Reshaping a minibinder against a toprim domain

The surface covered by the binder combined a largely hydrophobic helix, the edge of a beta sheet and part of a helix near the C-terminus. It belonged to a toprim domain-containing protein from Enterocloster clostridioformis. Every structure and outcome described here was computed, and none was measured.

Target sequence: MLKFLKRTKNLYPSTMPLYICEAPIDAISLYELTHENAIYAAMGGLKPNVAFNIIQEFSTCKNGDSRNRRKIVIATDNDEPGNKFVESFPAPHERICSDLKDWNEDLFYLQ

Starting binder, 64 residues: QKIMKAMRKLSKYQKKYLEKTGDAFIFNPKGSLKELVKKVIEFFEEIAKDPEAKKLLEKLKKLL

Predicted starting complex, target first:
Amino acid sequence: MLKFLKRTKNLYPSTMPLYICEAPIDAISLYELTHENAIYAAMGGLKPNVAFNIIQEFSTCKNGDSRNRRKIVIATDNDEPGNKFVESFPAPHERICSDLKDWNEDLFYLQ
Amino acid sequence: QKIMKAMRKLSKYQKKYLEKTGDAFIFNPKGSLKELVKKVIEFFEEIAKDPEAKKLLEKLKKLL
């Protein structure tokens, strides 16, 4: 459920990317590593239906901004299941992954 | 640092909740890490039933 962002409504410009991670700590760690002004999401696992619902919630087409599609970045773990999820994901997307297994491992390695 | 270590421990309870419900965890960081952590605490206080998760939430509050 999109609990604490749904109440602020669609104030997110189309230039703001959407990062989709597996676990909440991965999404938080990615933010701590990049400090990028973006939408960060965690599916709670490798769940294509949840990813699709997140993408639709932040779709720019609903706000009349059909010319500027939001950049969708799949940021699942750097392991076989996480990489396979990206390879099979049916919607347009980009891919980034951590150097280690996940973003939280990368964050703790740098500290 | 200490906040992120506590958040790491809390994350497995968050993951279990999301797995069970099919929900997603979503944020846009417009403030400090403290403000983000406050919102995470508010969200999970309403749903946390596990005594260990409740202890972790109280620890996070003290670290703020």
């Amino acid at each position: 459920m999109l609990k604490f962002l749904k109440r602020t409504k669609n104030l997110y410009p189309s230039t703001m990317p959407l990062y989709i991670c597996e676990a909440p700590i991965d999404a938080i760690s990615l933010y701590e590593l990049t400090h990028e002004n973006a939408i960060y999401a965690a599916m709670g696992g490798l769940k294509p239906n949840v990813a699709f619902n997140i993408i639709q919630e932040f779709s720019t087409c609903k706000n009349g901004d059909s010319r500027n599609r939001r950049k969708i970045v799949i940021a699942t773990d750097n392991d076989e299941p996480g990489n396979k999820f990206v390879e099979s994901f049916p919607a347009p997307h980009e891919r980034i992954c951590s150097d280690l297994k996940d973003w939280n491992e990368d964050l703790f390695y740098l500290q | 640092q200490k906040i992120m270590k506590a958040m790491r421990k809390l994350s497995k309870y968050q993951k279990k909740y999301l797995e069970k419900t099919g929900d997603a965890f979503i944020f846009n960081p417009k403030g400090s890490l403290k403000e983000l952590v406050k919102k995470v605490i508010e969200f999970f206080e309403e749903i946390a039933k596990d005594p260990e998760a409740k202890k972790l939430l109280e620890k996070l509050k003290k670290l703020l």

The binder began with two helices and a short strand between them. Its first helix reached from target Phe108 past Ile25 to Gly44, its strand paired with target Tyr40 and Ala42, and its second helix touched target Ile28 and Glu32. Each mutant was made from, and compared with, the best design so far, called the working design. Substitutions always refer to the binder.

Mutant 1. Think of E19K/F27M as a neutral change for predicted binding. In the strand, Met27 kept the backbone pairing with target Tyr40 and the packing against Ile28, Tyr31 and Tyr40, but lost the phenylalanine's reach to Phe4 and Ala27. Lys19, in the first helix, only grazed target Lys47. The binder shifted, trading some contacts for others, and neither substitution was kept.

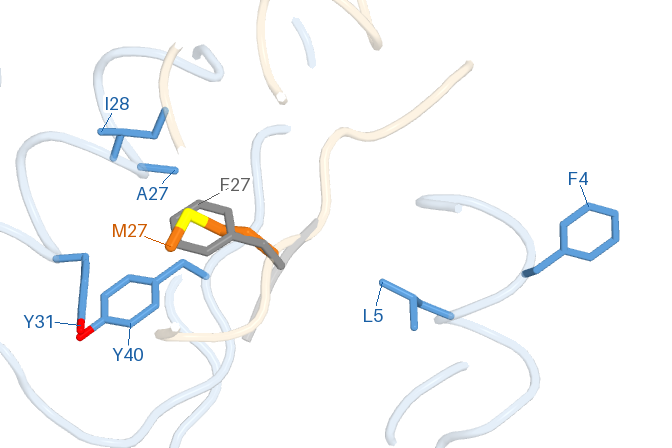
F27M beside target Phe4, Ile28, Tyr31 and Tyr40, with the old side chain gray, the new one orange and target residues blue. The close-ups each come from a single predicted structure, whose polar contacts are dashed; some don't hold up in repeat predictions, and the text doesn't count them.

Mutant 2. With E19K alone, predicted binding improved. Binder Glu19 had brushed target Gly44 and Lys47, and Lys19 made no lasting contact, so the site itself offered no explanation. The binder settled differently, bringing its Met7 and Leu10 onto target Ile25 and moving its Met4 from Ile28 to Gln111. This added hydrophobic packing may have helped. E19K entered the working design.

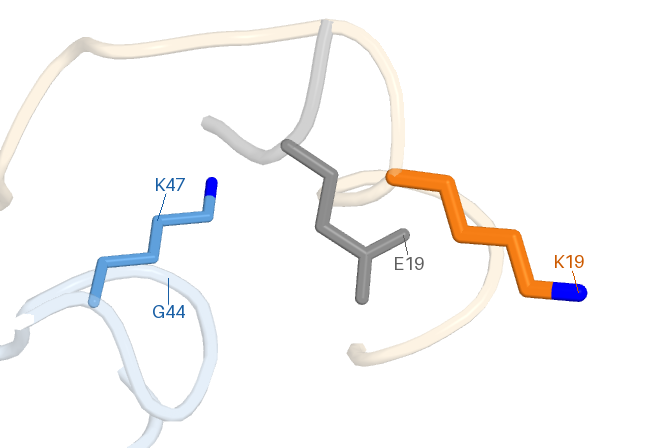
E19K with target Gly44 and Lys47.

Mutant 3. The predicted outcome for F25K was a large loss of affinity. Binder Phe25 had rested against target Pro24 and Ile28 while its backbone hydrogen-bonded to Ala42. With lysine, the binder could not be placed reliably on the target. A flexible, charged chain was probably a poor replacement for a nonpolar ring in this hydrophobic spot.

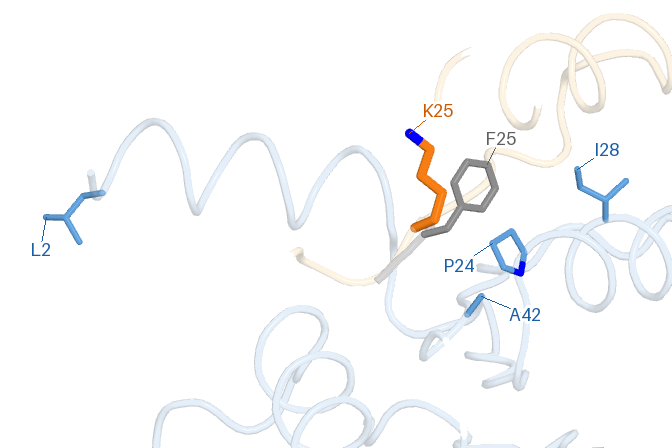
F25K with target Leu2, Pro24, Ile28 and Ala42.

Mutant 4. For F25Y/I26L/V40P, the computed strength of binding fell steeply, and no dependable binding arrangement emerged. All three sites had made hydrophobic contacts: binder Phe25 with target Pro24 and Ile28, Ile26 with Ala41, Ile54 and Phe58, and Val40 with Pro24, Ile25 and Ile28. A new hydroxyl, a differently branched strand residue or a proline within the second helix could each have done harm.

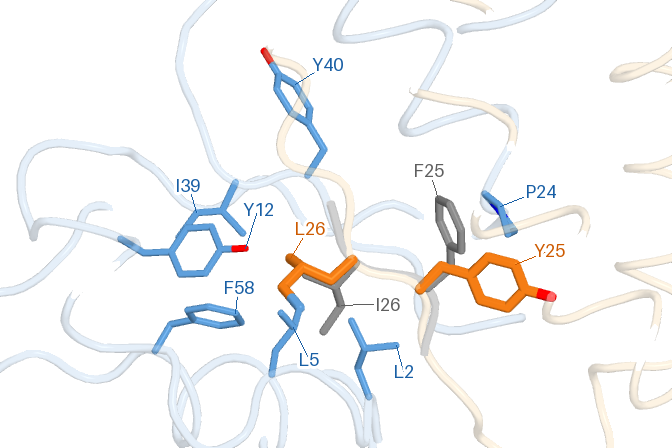
I26L and F25Y among target Leu2, Leu5, Pro24, Tyr40 and Phe58.

Mutant 5. Swapping in M4F/F27L/L33K left a much weaker binder in the prediction. Binder Phe4 reached target Ile28 and Glu32 but gave up the methionine's contacts with Phe108 and Gln111. Leu27 kept its backbone pairing yet lost target Ala27 and Tyr31. Lys33 hardly met target Glu32, despite their opposite charges. Packing thinned in several places, and no single substitution could be blamed.

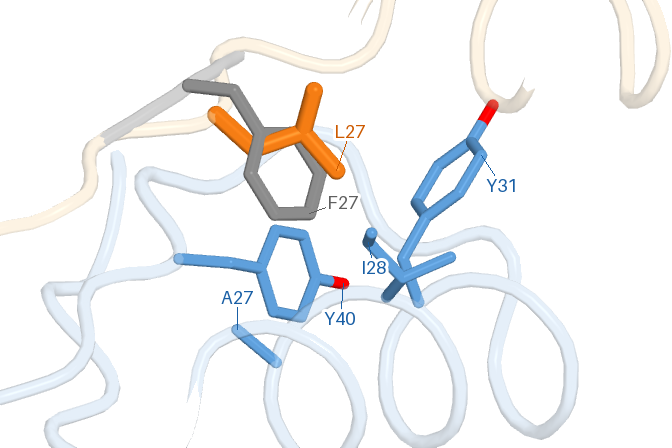
F27L with target Ala27, Ile28, Tyr31 and Tyr40.

Mutant 6. Think of L18N as a severe downgrade to predicted binding. Late in the first helix, binder Leu18 had lain against target Ala23, Pro24 and Gly44, whereas Asn18 merely skimmed Gly44 and Lys47. Further away, binder Met4 left target Leu107, Phe108 and Gln111 for Ile25 and Ile28. The leucine probably held this end of the helix against small nonpolar residues, which a polar amide would cover poorly.

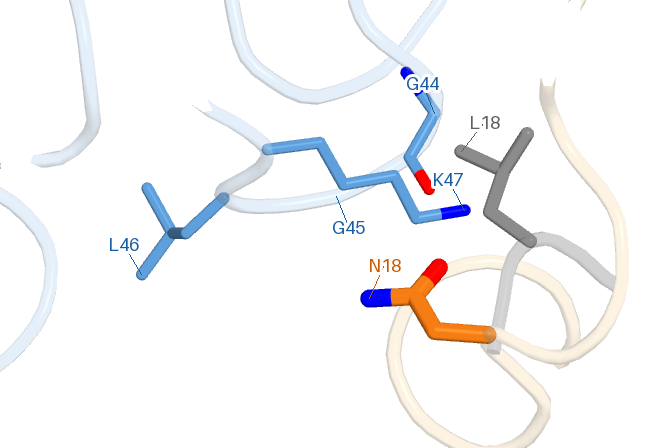
L18N with target Gly44, Gly45, Leu46 and Lys47, the old binder laid onto the new pose.

Mutant 7. With L10F/L36H, modelled binding worsened sharply. Binder Leu10 had packed against target Ile25, but the larger Phe10 found no stable partner. In the second helix, His36 kept target Ile28 and lost Tyr31. Both rings thus touched less of the target than the leucines had, though their separate costs remained unknown.

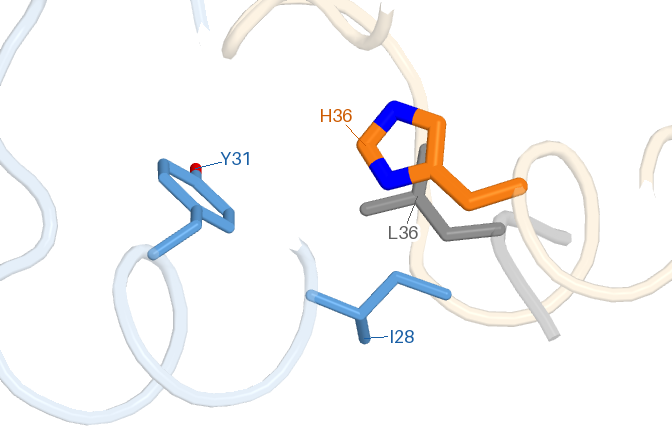
L36H with target Ile28 and Tyr31.

Mutant 8. The predicted outcome for R8L/G22F was a heavy loss of affinity, with no trustworthy placement of the binder. Leucine could not reproduce the salt bridge from binder Arg8 to target Glu105. Binder Gly22 had sat in a loop just touching target Lys47 and Val50, where a bulky ring might have crowded the target or strained the turn. Either change could have been responsible.

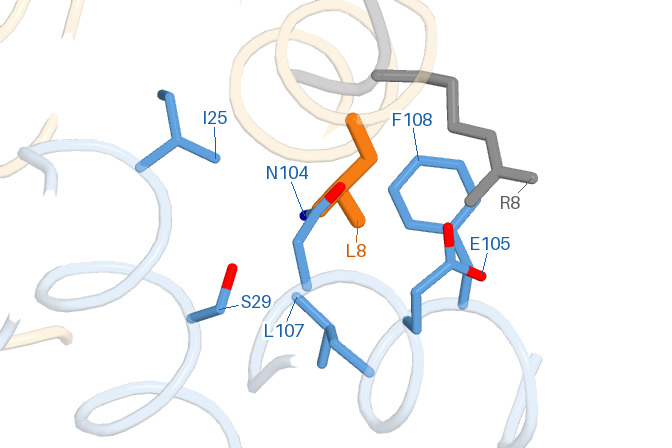
R8L near target Asn104, Glu105 and Phe108, the variant laid onto the earlier design's pose.

Mutant 9. For M4I/S11P/P29A, the expected strength of binding shrank. Binder Ile4 retained target Phe108 and Gln111 but not Leu107. Pro11 had only a slight hold on target Ile25, where serine had packed, and proline tends to disturb a helix. Ala29, just after the strand, gained a backbone hydrogen bond to target Ala38, which proline, lacking an amide hydrogen, cannot donate. That bond did not rescue the combination.

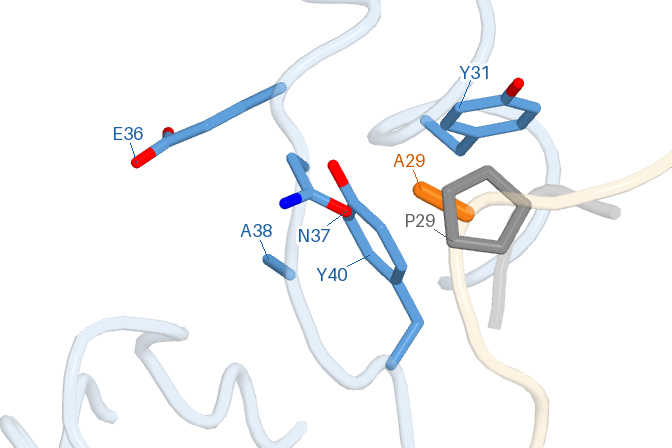
P29A with target Tyr31, Asn37, Ala38 and Tyr40.

Mutant 10. Swapping in F25Y alone made the binder far weaker in the prediction, and again it found no reliable position. One added hydroxyl was enough to upset the site where binder Phe25 met target Pro24 and Ile28, and could by itself have accounted for mutant 4. Together with the lysine result, this suggested a snug site with little tolerance for polar groups.

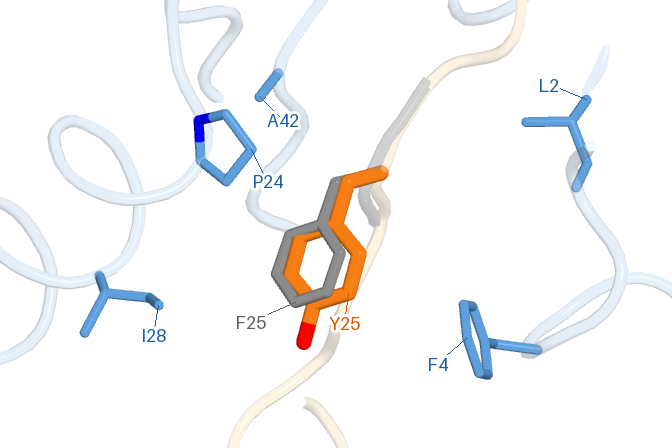
F25Y with target Leu2, Phe4, Pro24, Ile28 and Ala42.

Mutant 11. Think of R8E/L18I/F43G as a downgrade to computed binding. Binder Glu8 still touched target Phe108, but the charge reversal removed the salt bridge to Glu105. Ile18 stayed on target Pro24 and Gly44 while losing Ala23, and Gly43 left no side chain to cover Pro24 from the second helix. Each substitution gave something up, so the cost may have been shared.

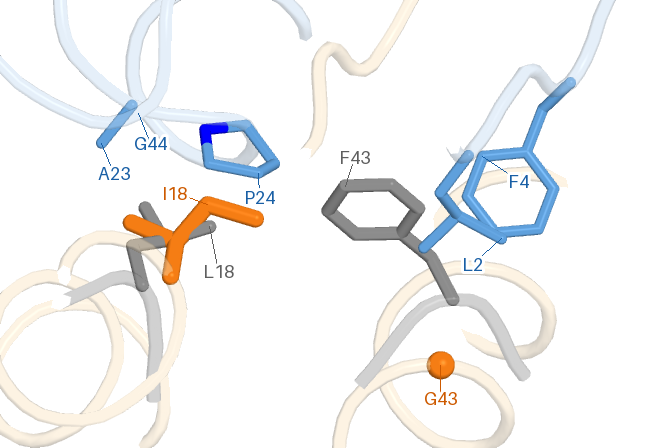
L18I and F43G with target Leu2, Phe4, Ala23, Pro24 and Gly44.

Mutant 12. With G22S/I26V, predicted binding improved. Binder Ser22 made only glancing contact with target Met1 and Val50. Val26 lost target Ile54 but kept Ala41 and Phe58, and added packing against Leu2 and Leu5 and a backbone hydrogen bond to Lys3. The smaller, still strand-friendly valine may have let the target's N-terminus lie closer, although it was not tested alone. Both substitutions joined the working design.

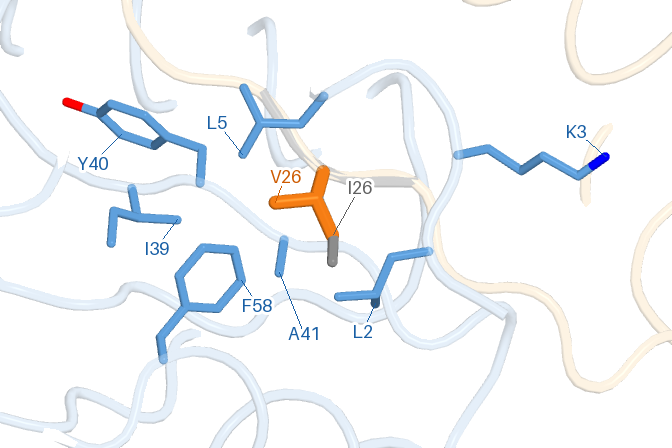
I26V with target Leu2, Lys3, Leu5, Ala41 and Phe58.

Mutant 13. The predicted outcome for F27G/L36N/E46Q was essentially unchanged affinity. Binder Gly27 shed all the ring's packing, keeping only the backbone pairing with target Tyr40. Asn36 held target Ile28 but lost Phe4 and Tyr31, and Gln46 lost a salt bridge to target Lys3. New contacts, including binder Met7 with target Ile28 and binder Phe25 with Ala27, may have compensated. The working design stayed as it was.

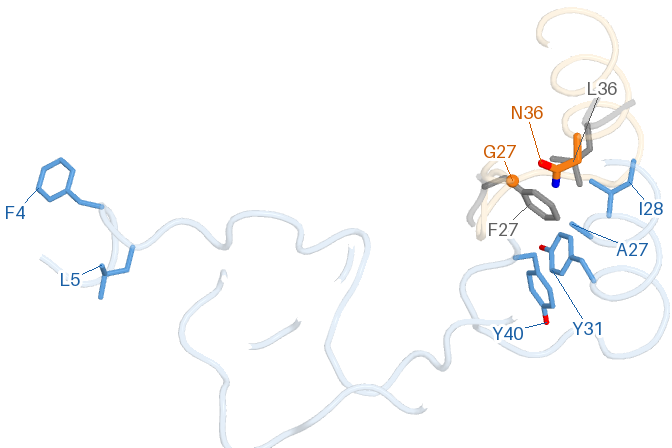
F27G and L36N with target Phe4, Ala27, Ile28, Tyr31 and Tyr40.

Mutant 14. For F27M/P29G/L36N, the predicted strength of binding grew. Binder Met27 packed against target Ile28, Tyr31 and Tyr40, while Asn36 again touched only Ile28. Gly29 exchanged the proline's packing on target Tyr31 and Asn37 for a backbone hydrogen bond to Ala38, as alanine had formed earlier. Binder Met7 also gained target Ile28 and Phe108. Longer strand pairing was a plausible contributor, but the credit could not be divided. All three substitutions were carried forward.

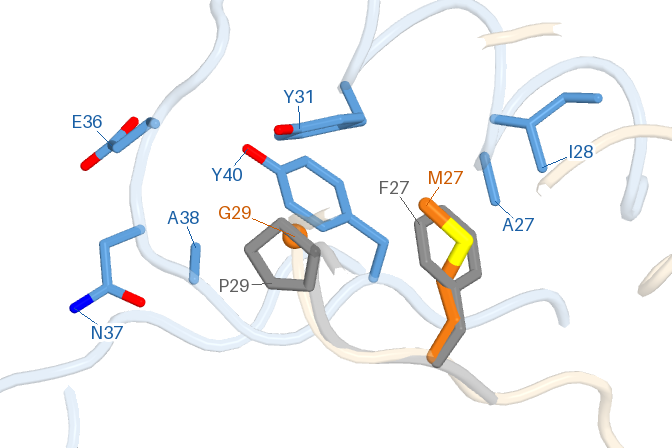
F27M and P29G with target Ile28, Tyr31, Asn37, Ala38 and Tyr40.

Mutant 15. Swapping in M7F/N28E left a far weaker predicted binder. Binder Met7 had spanned target Ile25, Ile28 and Phe108, but Phe7 reached only Ile25. In the strand, Glu28 still lay against target Tyr12 without the asparagine's hydrogen bond. Binder Val37 also lost target Ile28. Either the lost packing or the lost bond could have mattered.

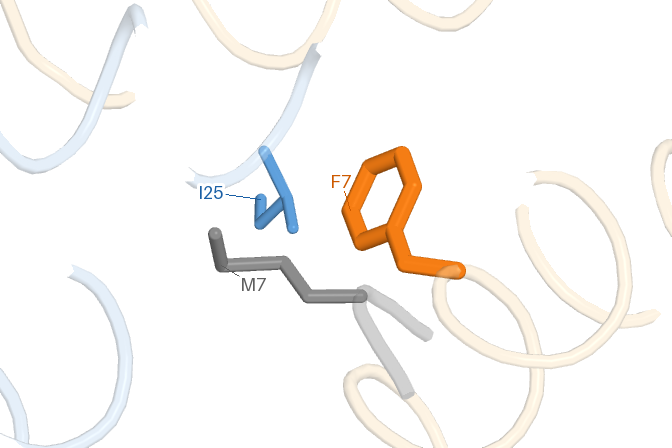
M7F with target Ile25, the old binder laid onto the new pose.

Mutant 16. Think of K5R/N28E as neutral for modelled binding. Neither lysine nor arginine at binder position 5 made lasting contact with the target. Glu28 again lost the hydrogen bond to target Tyr12, apparently at little cost, which pointed to M7F as the likelier problem in mutant 15. Neither substitution was adopted.

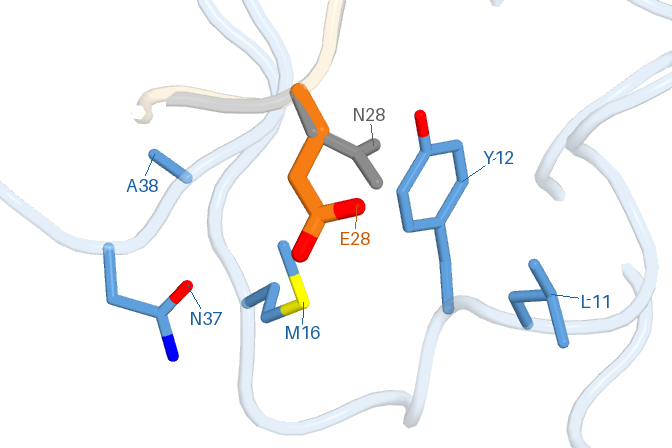
N28E with target Leu11, Tyr12, Asn37 and Ala38.

Mutant 17. With Q1N/M7F/Y17A, expected binding worsened greatly. Binder positions 1 and 17 had made no steady target contact, and Asn1 only brushed target Gln111. Phe7 touched target Ile25 and Ile28 but again missed Phe108, while binder Leu10 and Phe25 lost packing too. A rigid ring seemed less able than methionine to bridge two target helices, though M7F was never tried alone.

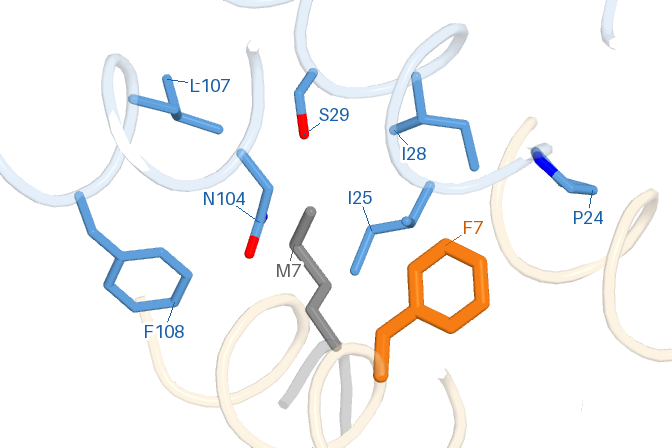
M7F with target Ile25, Ile28, Leu107 and Phe108.

Mutant 18. The predicted outcome for M4F/V40K/F44S was a large drop in affinity. As in mutant 5, binder Phe4 left target Phe108 and Gln111, here contacting Ile28 and Leu107. Lys40 still touched target Pro24 and Ile28 but brought a charge to that nonpolar patch, and Ser44 lost the phenylalanine's contact with Pro24. Any of the three could have contributed.

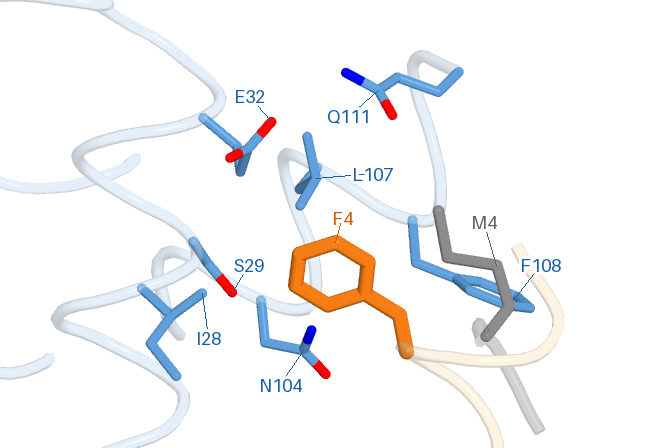
M4F with target Ile28, Leu107, Phe108 and Gln111.

The best design overall was mutant 14, carrying E19K/G22S/I26V/F27M/P29G/L36N. It was predicted to bind far better than the starting binder, with a confidently modelled interface.

Final binder: QKIMKAMRKLSKYQKKYLKKTSDAFVMNGKGSLKENVKKVIEFFEEIAKDPEAKKLLEKLKKLL

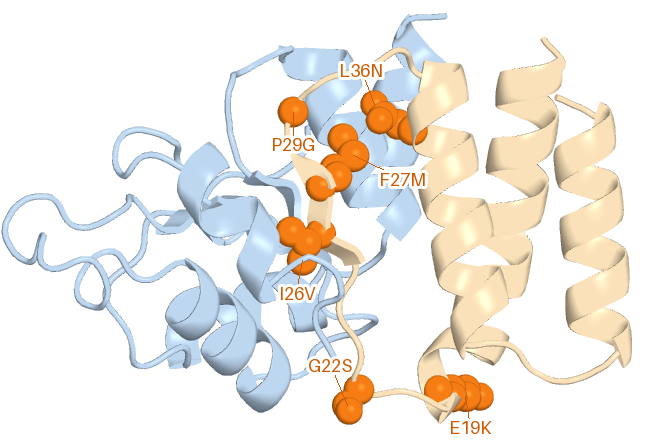
The whole final complex, with the target pale blue, the binder pale orange and side chains that differ from the start as orange spheres.

The predictions favored nonpolar cover over target Pro24, Ile25 and Ile28, joined to backbone pairing with target Ala38, Tyr40 and Ala42. Single substitutions gave the clearest guidance: keep phenylalanine at binder position 25, avoiding even tyrosine, keep a hydrophobic residue like leucine at 18, and prefer lysine to glutamate at 19. Combined substitutions suggested flexible methionines at binder positions 4 and 7 for reaching target Phe108, leucine at 10 against Ile25, arginine at 8, and Val40, Phe43 and Phe44 over Pro24. Along the binder's strand and its flanking loops, the favored set was a small residue at 22, valine at 26, methionine at 27 and a residue at 29 able to donate a backbone hydrogen bond, while positions 27, 28 and 36 allowed some variety. The predictions argued against polar groups on the hydrophobic patch and, less directly, against prolines within the helices and aromatic rings at binder positions 4, 7, 10 and 22.